How does a binder grip a surface where acidic and basic side chains lie among prolines and small hydrophobic patches? Covering a charged group costs it contact with water, and a side chain that attracts one neighbor may repel the next. Such a site is found on the target here, a cupin from Hyphomicrobiales, and the binder is a nanobody.

Target sequence: MIDFLTFAHLADIDLGELSPKPTSFEGDQREAARDLWASEDGRVEIGVWECTPGRFTASRDNNSEICHIVSGRVSLHGADGRVQEVGPGELLVLPLGWKGEWTIHEHTRKLYVLHHKG

Starting nanobody: DVQLVESGGGLVQPGGSLRLSCAASGRTKSFRPIGWFRQAPGKAREFVVAISRSGSTDDAVSLEGRFTISRDNAKNTVYLQINSLRPEDTAVYYCASTFSPDYDSADNEEDMHYWGQGTLVTVSS

Folding the sequences together gives this model.
């Protein structure tokens, strides 16, 4: 039977142990993530991620990302020098091809949705 | 935690073929990107081939398509088929992965969270 799925307690779900974040360039950041769901063809993934304060680089070479900030506070730094702060209850879209940096101002948790090209 | 274990390395003659395996275990289910890297004696580690979360593949241009990657999601295992082996392919081969949503590909070693211990491929001359 095809049916809906629900995931409760995104703010509190256990993401496992924090690990050093390889792309971090400031703040000795650590991160954790947990996959919640993926479509059968693997093109859509949903999960929860958290990260400690600091800065890191990111790129959307082969997917786009939709993020909802569950807790914490971040800033996105675009290639053109634009900076935008995003906090709890707000939505962030990083379209395919985006490259830039994140600043994590305080321990942050996000729900993410990845849509892979292909 | 996730662990990656390579197997299938060994001694082969030039022109031969070899199939390497990268088995993933731990909490995380399939669909993680997996990349293969290699390090020849005295050289820096270099990218060989990767398979993305969606199943797309990407290989190093210098390998001329001799390396083919595939994935068995039921076994959480990625395979690397190496054909037309040359002495220059002698190296320790590592598989690597990332859990971070920042990147979807395993083609840059600086982005990887998990590394296997490696499996040695020796191509005799």
């Amino acid at each position: 039977m095809i049916d809906f799925l629900t995931f409760a307690h995104l703010a509190d779900i256990d993401l496992g142990e924090l690990s050093p974040k390889p792309t971090s360039f400031e703040g000795d950041q650590r991160e954790a993530a947990r996959d919640l769901w993926a479509s059968e063809d693997g093109r859509v993934e949903i999960g929860v991620w958290e990260c400690t304060p600091g800065r890191f680089t990111a790129s959307r070479d082969n997917n786009s990302e939709i993020c909802h900030i569950v807790s914490g506070r971040v800033s996105l730094h675009g290639a053109d020098g634009r900076v935008q702060e995003v906090g709890p209850g707000e939505l962030l879209v990083l379209p395919l091809g985006w490259k830039g940096e994140w600043t994590i101002h305080e321990h942050t948790r996000k729900l993410y949705v990845l849509h892979h090209k292909g | 935690d996730v662990q990656l274990v390579e197997s299938g390395g060994g001694l082969v003659q030039p022109g031969g073929s070899l199939r390497l395996s990268c088995a993933a275990s731990g909490r995380t289910k399939s669909f993680r990107p997996i990349g293969w890297f290699r390090q020849a004696p005295g050289k820096a580690r270099e990218f060989v081939v990767a398979i993305s979360r969606s199943g797309s593949t990407d290989d190093a241009v210098s390998l001329e398509g001799r390396f083919t990657i595939s994935r068995d999601n039921a076994k959480n295992t990625v395979y690397l088929q190496i054909n037309s082996l040359r002495p220059e392919d002698t190296a320790v081969y590592y598989c690597a992965s990332t859990f971070s949503p920042d990147y979807d590909s395993a083609d840059n070693e600086e982005d990887m969270h998990y590394w296997g211990q490696g499996t040695l491929v020796t191509v005799s001359s």

All structures and binding effects here are computed, so experiments might show something different. Residues are numbered sequentially along each chain, not by an antibody scheme. Substitutions are always in the binder, and each mutant is compared with the parent sequence, the best design up to that point.

## Mutant 1: S105N, M112W, H113R

Problem: In CDR3, S105 grazes target N62 and M112 grazes target P22, while H113 rests on P22 and hydrogen-bonds to target E31. What do S105N, M112W and H113R do together?

Solution: They bring a large predicted loss, and the binder can no longer be placed reliably. The larger side chains may crowd the target's P22 loop, though no single substitution can be blamed.

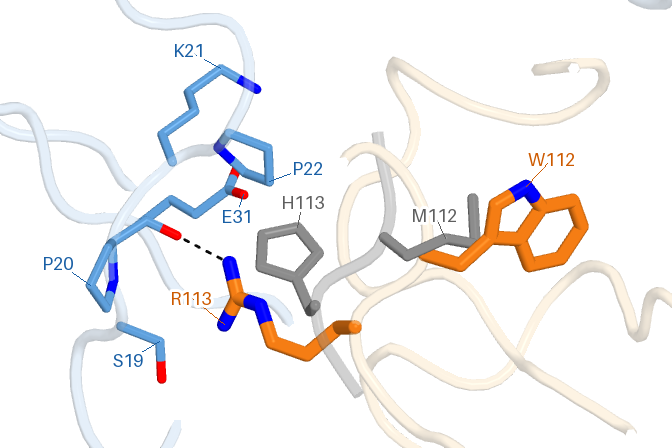
H113R and M112W near target K21, P22 and E31, with old side chains gray, new ones orange and target residues blue. In every panel, a dashed line is a polar contact in that particular model; the description keeps to bonds found in a majority of the models.

## Mutant 2: T28F, S100Q, D104N

Problem: T28 in CDR1 brushes target D35. In CDR3, S100 hydrogen-bonds to target K21 and E31, and D104 lies against target N62 and N63. How do T28F, S100Q and D104N fare?

Solution: Predicted affinity decreases sharply, with no dependable binding geometry. One possibility is that glutamine is too long to reproduce the serine's hydrogen bonds.

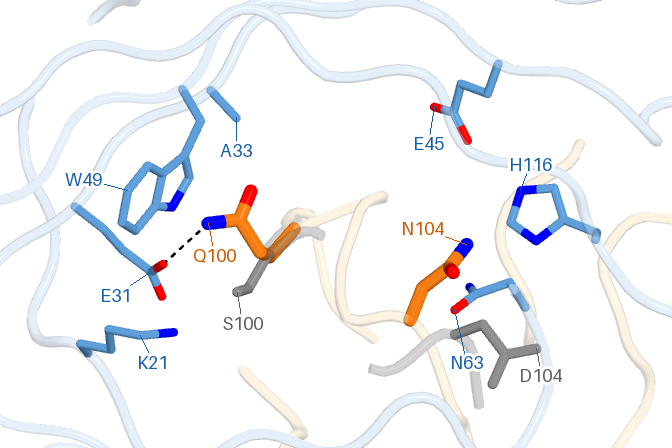
D104N and S100Q with target K21, E31 and N63.

## Mutant 3: S54T, P101D

Problem: S54 in CDR2 contacts target H116. P101 in CDR3 nestles against target W49, Y112 and L114, and its backbone hydrogen-bonds to target R60. What follows from S54T with P101D?

Solution: The pair is computed to be strongly unfavorable, and its placement is uncertain. Pushing a carboxylate into a hydrophobic patch is a plausible cause, although P101D is not tested alone.

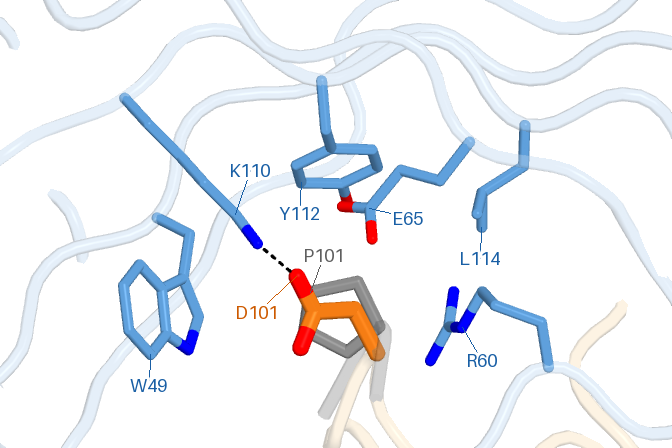
P101D with target W49, R60, Y112 and L114.

## Mutant 4: T28D, F99Y, D104F

Problem: F99 in CDR3 lies across target S19, E31, A32 and A33. Binder T28 skims target D35, and D104 meets target N62 and N63. What happens with T28D, F99Y and D104F?

Solution: They are predicted to destabilize the complex greatly, leaving no trustworthy pose. Binder D28 might repel target D35, or the tyrosine hydroxyl might lack room, but both ideas are conjecture.

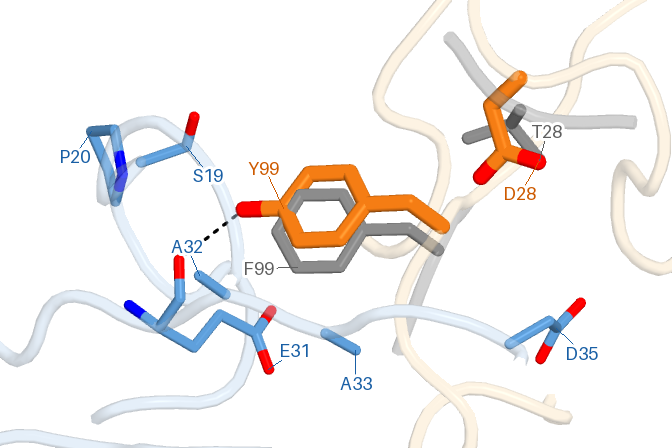
F99Y and T28D with target S19, E31, A33 and D35.

## Mutant 5: D111Y

Problem: D111 in CDR3 only just reaches target P22 and T23. What does D111Y change?

Solution: Predicted affinity increases, and Y111 joins the parent sequence. The tyrosine packs against both residues, probably because an aromatic ring suits proline's nonpolar face better than a carboxylate does. This appears to outweigh losses elsewhere, including binder S100's hydrogen bond to target K21.

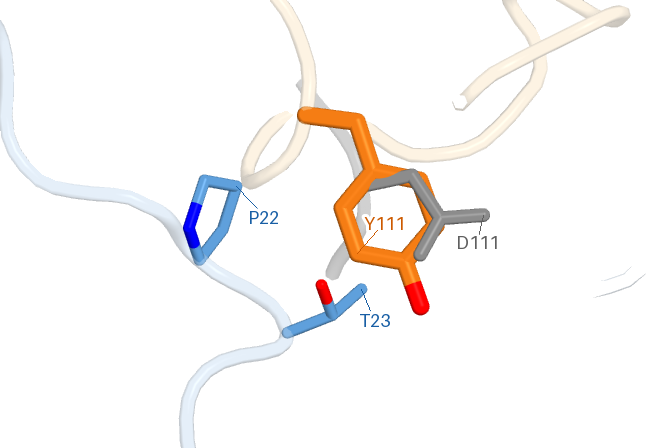
D111Y beside target P22 and T23.

## Mutant 6: S56P, P101A, D104R

Problem: S56 in CDR2 grazes target G118, P101 occupies the target's W49, Y112 and L114 patch, and D104 now hydrogen-bonds to target N62. What is the effect of S56P, P101A and D104R?

Solution: The result is a large predicted loss, without a reliable pose. Alanine may cover too little of the patch, and removing one proline while adding another could reshape both loops.

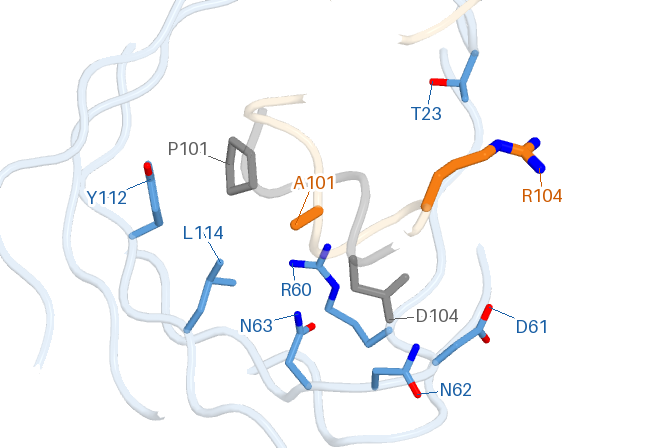
P101A and D104R, overlaid on the parent's pose, with target R60, N62, Y112 and L114.

## Mutant 7: K29I

Problem: K29 in CDR1 makes glancing contact with target D35. Does K29I matter?

Solution: Predicted affinity is essentially unchanged, so the parent sequence stays. I29 has no persistent target contact, and the lysine's charge seems to contribute little.

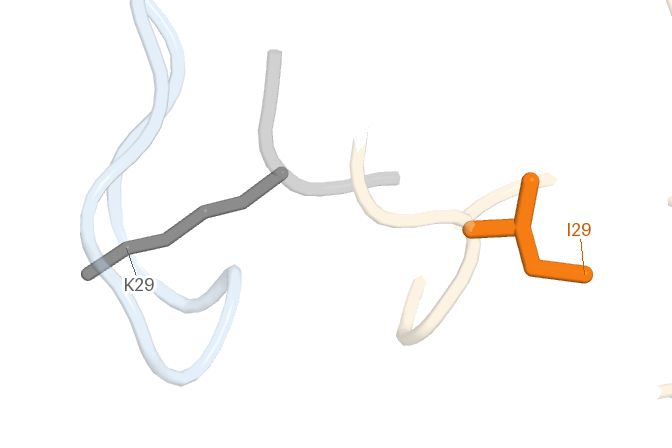
K29I, with the old binder overlaid on the new pose and no target residue near enough to draw.

## Mutant 8: K29I, A106G, Y111H

Problem: K29 still skims target D35, A106 in CDR3 has no lasting target contact, and Y111 covers target P22 and T23. How does K29I fare alongside A106G and Y111H?

Solution: The set is computed to be favorable, and all three are carried forward. H111 stays on target P22, I29 and G106 make no steady contact, and binder Y103 gains packing against target E31. Since K29I alone is neutral, the benefit probably involves the CDR3 substitutions, perhaps by letting the loop settle differently.

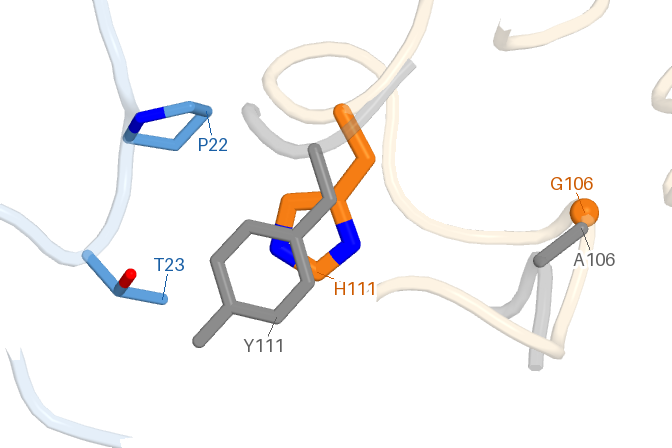
Y111H and A106G with target P22 and T23.

## Mutant 9: F31M, Y103F, D104E

Problem: F31 in CDR1 contacts target A38, D41 and G42. Y103 in CDR3 rests on target P22 and hydrogen-bonds to target K21 and E31, while D104 hydrogen-bonds to target N62 and N63. What do F31M, Y103F and D104E do?

Solution: Predicted affinity decreases steeply. M31 moves to target D35, W37 and A38, F103 moves to target T23, and E104 bonds to target H116 but approaches the target's acidic E45. The missing tyrosine hydroxyl and the charge repulsion may both contribute.

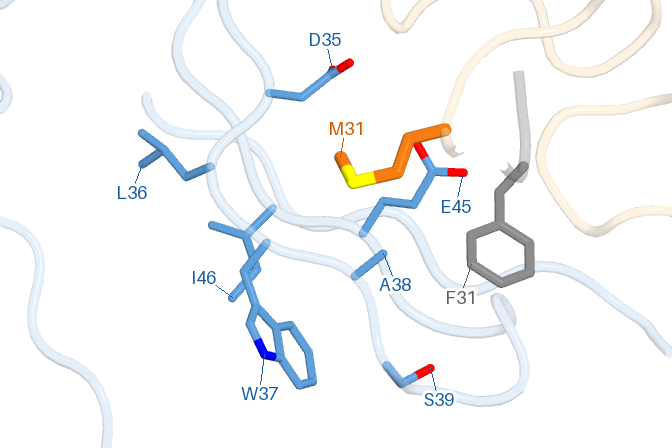
F31M with target D35, W37 and A38.

## Mutant 10: D102E

Problem: D102 in CDR3 forms salt bridges with target K21 and R60, close to target E31 and E65. What does the extra methylene of D102E do?

Solution: It gives a predicted loss. E102 keeps the bridge to target K21 and adds contacts with target T23 and A58, but loses R60. The shorter aspartate apparently places its charge better between the basic residues.

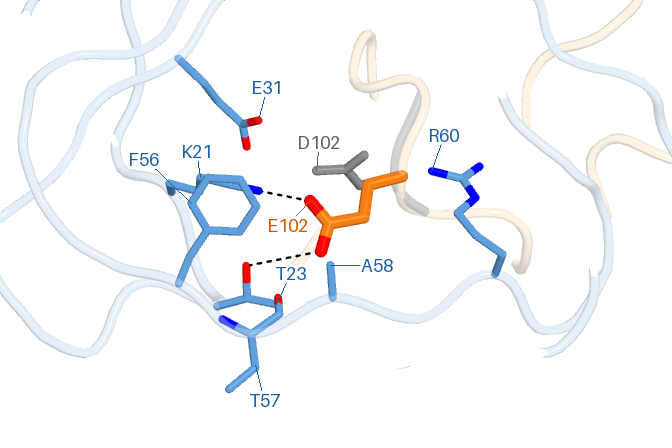
D102E with target K21, T23, A58 and R60.

## Mutant 11: F31S, Y103A, E110V

Problem: F31 sits against target A38, D41 and G42, Y103 engages target K21, P22 and E31, and E110 in CDR3 brushes P22. What comes of F31S, Y103A and E110V?

Solution: This mutant is predicted to destabilize the complex. V110 meets target T23, but S31 merely grazes target E45, A103 has no steady partner, and binder D102 loses target R60. Removing the aromatic rings probably costs more than valine returns.

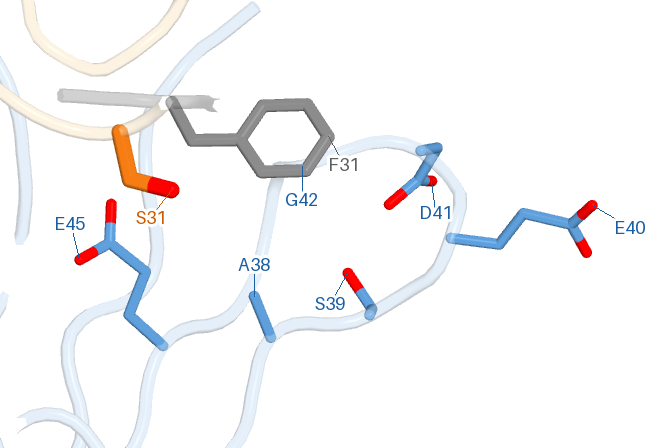
F31S with target A38, D41, G42 and E45.

## Mutant 12: R53N, P101Y, Y103N

Problem: R53 in CDR2 pairs with target E45 and leans on target H116. P101 fills the hydrophobic patch, and Y103 bonds to target K21 and E31. How do R53N, P101Y and Y103N fare?

Solution: They are computed to be highly unfavorable. The binder docks differently, with Y101 against target E45, L114 and H116, while N53 and N103 make only faint contact. Tyrosine may be too large for the proline's place, though any of the three could contribute.

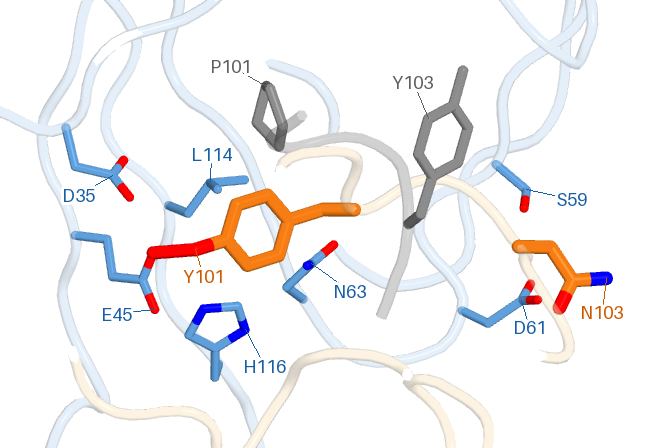
P101Y and Y103N with target E45, S59, D61, L114 and H116.

## Mutant 13: S100G, D102G, D104T

Problem: S100 hydrogen-bonds to target E31, D102 bridges target K21 and R60, and D104 bonds to target N62 and N63. What follows from S100G, D102G and D104T?

Solution: A large predicted loss follows. All three new residues touch the target only lightly. Losing the salt bridges is a likely cause, and the glycines may also make CDR3 costlier to order on binding.

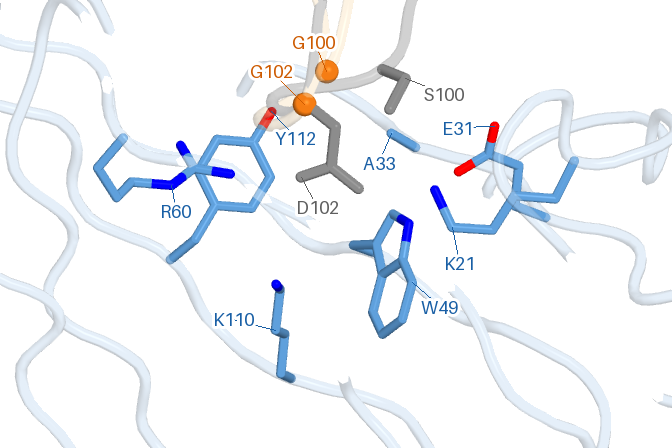
D102G and S100G with target K21, E31 and R60.

## Mutant 14: S100D, P101L, D104F

Problem: S100 bonds to target E31, P101 lies on target W49, Y112 and L114, and D104 bonds to target N62 and N63. What do S100D, P101L and D104F do together?

Solution: They are predicted to stabilize the complex, and all enter the parent sequence. The pose shifts. D100 forms a salt bridge with target K21 despite nearby E31, L101 packs against target R60 and L114, and F104 has no regular partner. Binder R27 and R53 gain salt bridges to target D35 and D61, respectively. New charge pairing, with a nonpolar side chain kept at 101, may explain the result, but the credit belongs to the set.

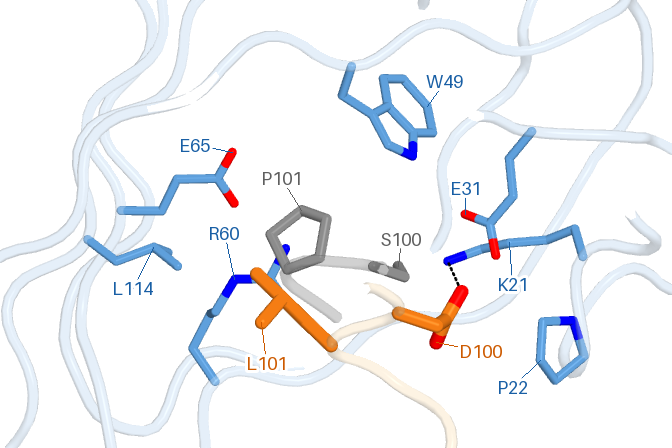
P101L and S100D with target K21, E31, R60 and L114.

## Mutant 15: R32I, R53K, H111F

Problem: R32 in CDR1 now pairs with target E45, R53 engages target S59 and D61, and H111 rests on target P22. What is the effect of R32I, R53K and H111F?

Solution: The combination is computed to be about neutral and is not kept. I32 leaves the target, K53 retains the bridge to target D61, and F111 covers target P20 and P22. Binder R27 takes over pairing with target E45, which may offset the loss of R32.

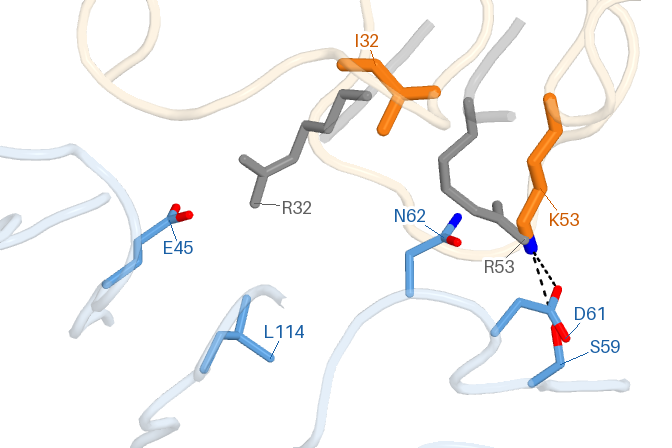
R53K and R32I with target E45, S59 and D61.

## Mutant 16: G26L, E110I

Problem: G26 in CDR1 grazes target D35, and E110 lies against target P20. How do G26L and E110I fare?

Solution: They yield a predicted gain, and both are kept. L26 has no steady contact and I110 only skims target S19 and P20, so their own contacts do not explain it. The effect may be indirect, since binder R27, T28 and L101 gain packing against target D41, E45 and H116, respectively.

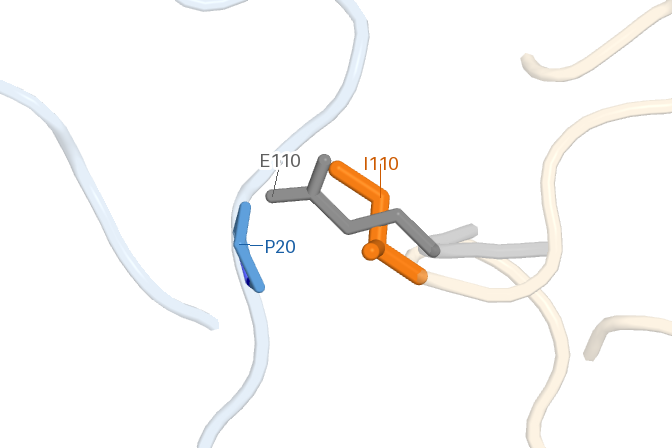
E110I beside target P20.

## Mutant 17: Y103G

Problem: Y103 now lies against target P22 without its earlier hydrogen bonds. What does Y103G do?

Solution: Predicted affinity decreases greatly. G103 scarcely reaches target T23, binder L101 loses target L114 and H116, and binder R53 loses target D61. These wider changes suggest that tyrosine helps position the loop and the binder, as well as covering the proline.

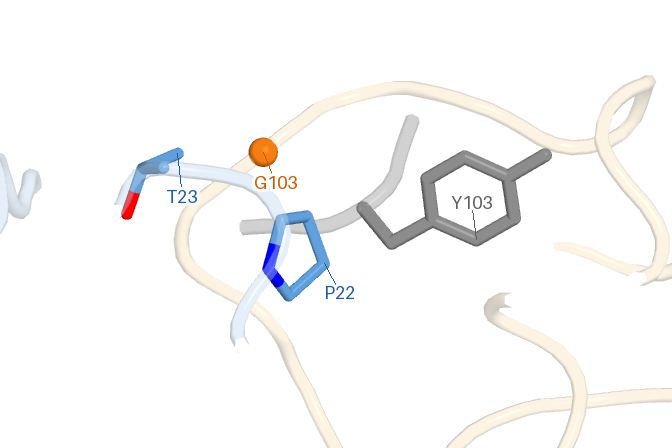
Y103G with target P22 and T23.

## Mutant 18: R53I

Problem: R53 forms a salt bridge with target D61. What happens with R53I?

Solution: Predicted affinity holds about level, and the parent sequence is retained. I53 packs against target N62, and binder F31 gains contact with target G42. The salt bridge may be worth little after the cost of shedding water, or the new packing may replace it.

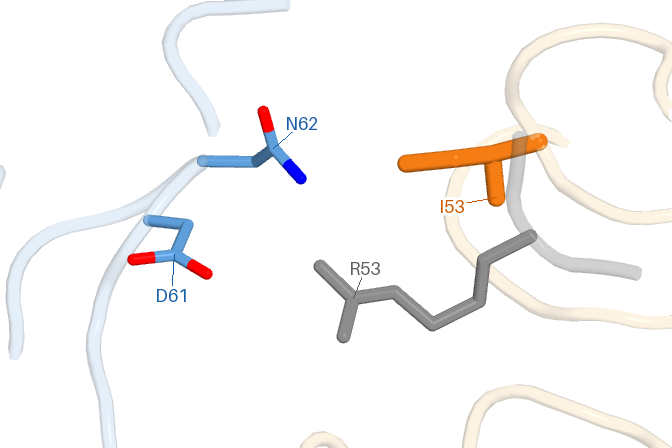
R53I with target D61 and N62.

## What this target wants

The best design overall is mutant 16, a large predicted gain over the start. It carries G26L, K29I, S100D, P101L, D104F, A106G, E110I and D111H, the last reached by way of tyrosine.

Final nanobody: DVQLVESGGGLVQPGGSLRLSCAASLRTISFRPIGWFRQAPGKAREFVVAISRSGSTDDAVSLEGRFTISRDNAKNTVYLQINSLRPEDTAVYYCASTFDLDYFSGDNEIHMHYWGQGTLVTVSS

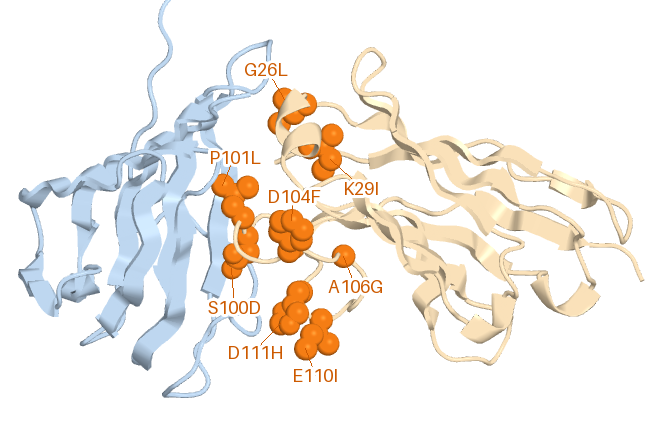
The whole final complex, with the target pale blue, the binder pale orange and side chains that differ from the start as orange spheres.

The predictions favor an interface carried by CDR3. Binder position 102 suits aspartate, which reaches target K21 and R60 where glutamate misses the arginine. Position 103 favors tyrosine against target P22: every mutant replacing it fares worse, although only glycine is tested alone. At 111, a ring against the same proline is preferred to aspartate.

Binder position 101 appears to want a medium-sized nonpolar side chain, proline or leucine, against target L114. Leucine there and aspartate at 100, paired with target K21, are supported only together with D104F. Binder F99 on the target's E31 to A33 strand and F31 near target H116 supply aromatic packing, though neither is tested separately. The charges of binder K29 and R53 seem dispensable in the settings where they are removed alone.

The predictions argue against trimming the center of CDR3 to glycine or lengthening the acid at 102. More tentatively, because these substitutions come in groups, they disfavor a charged, tiny or bulky aromatic residue at 101 and larger side chains at 112 and 113.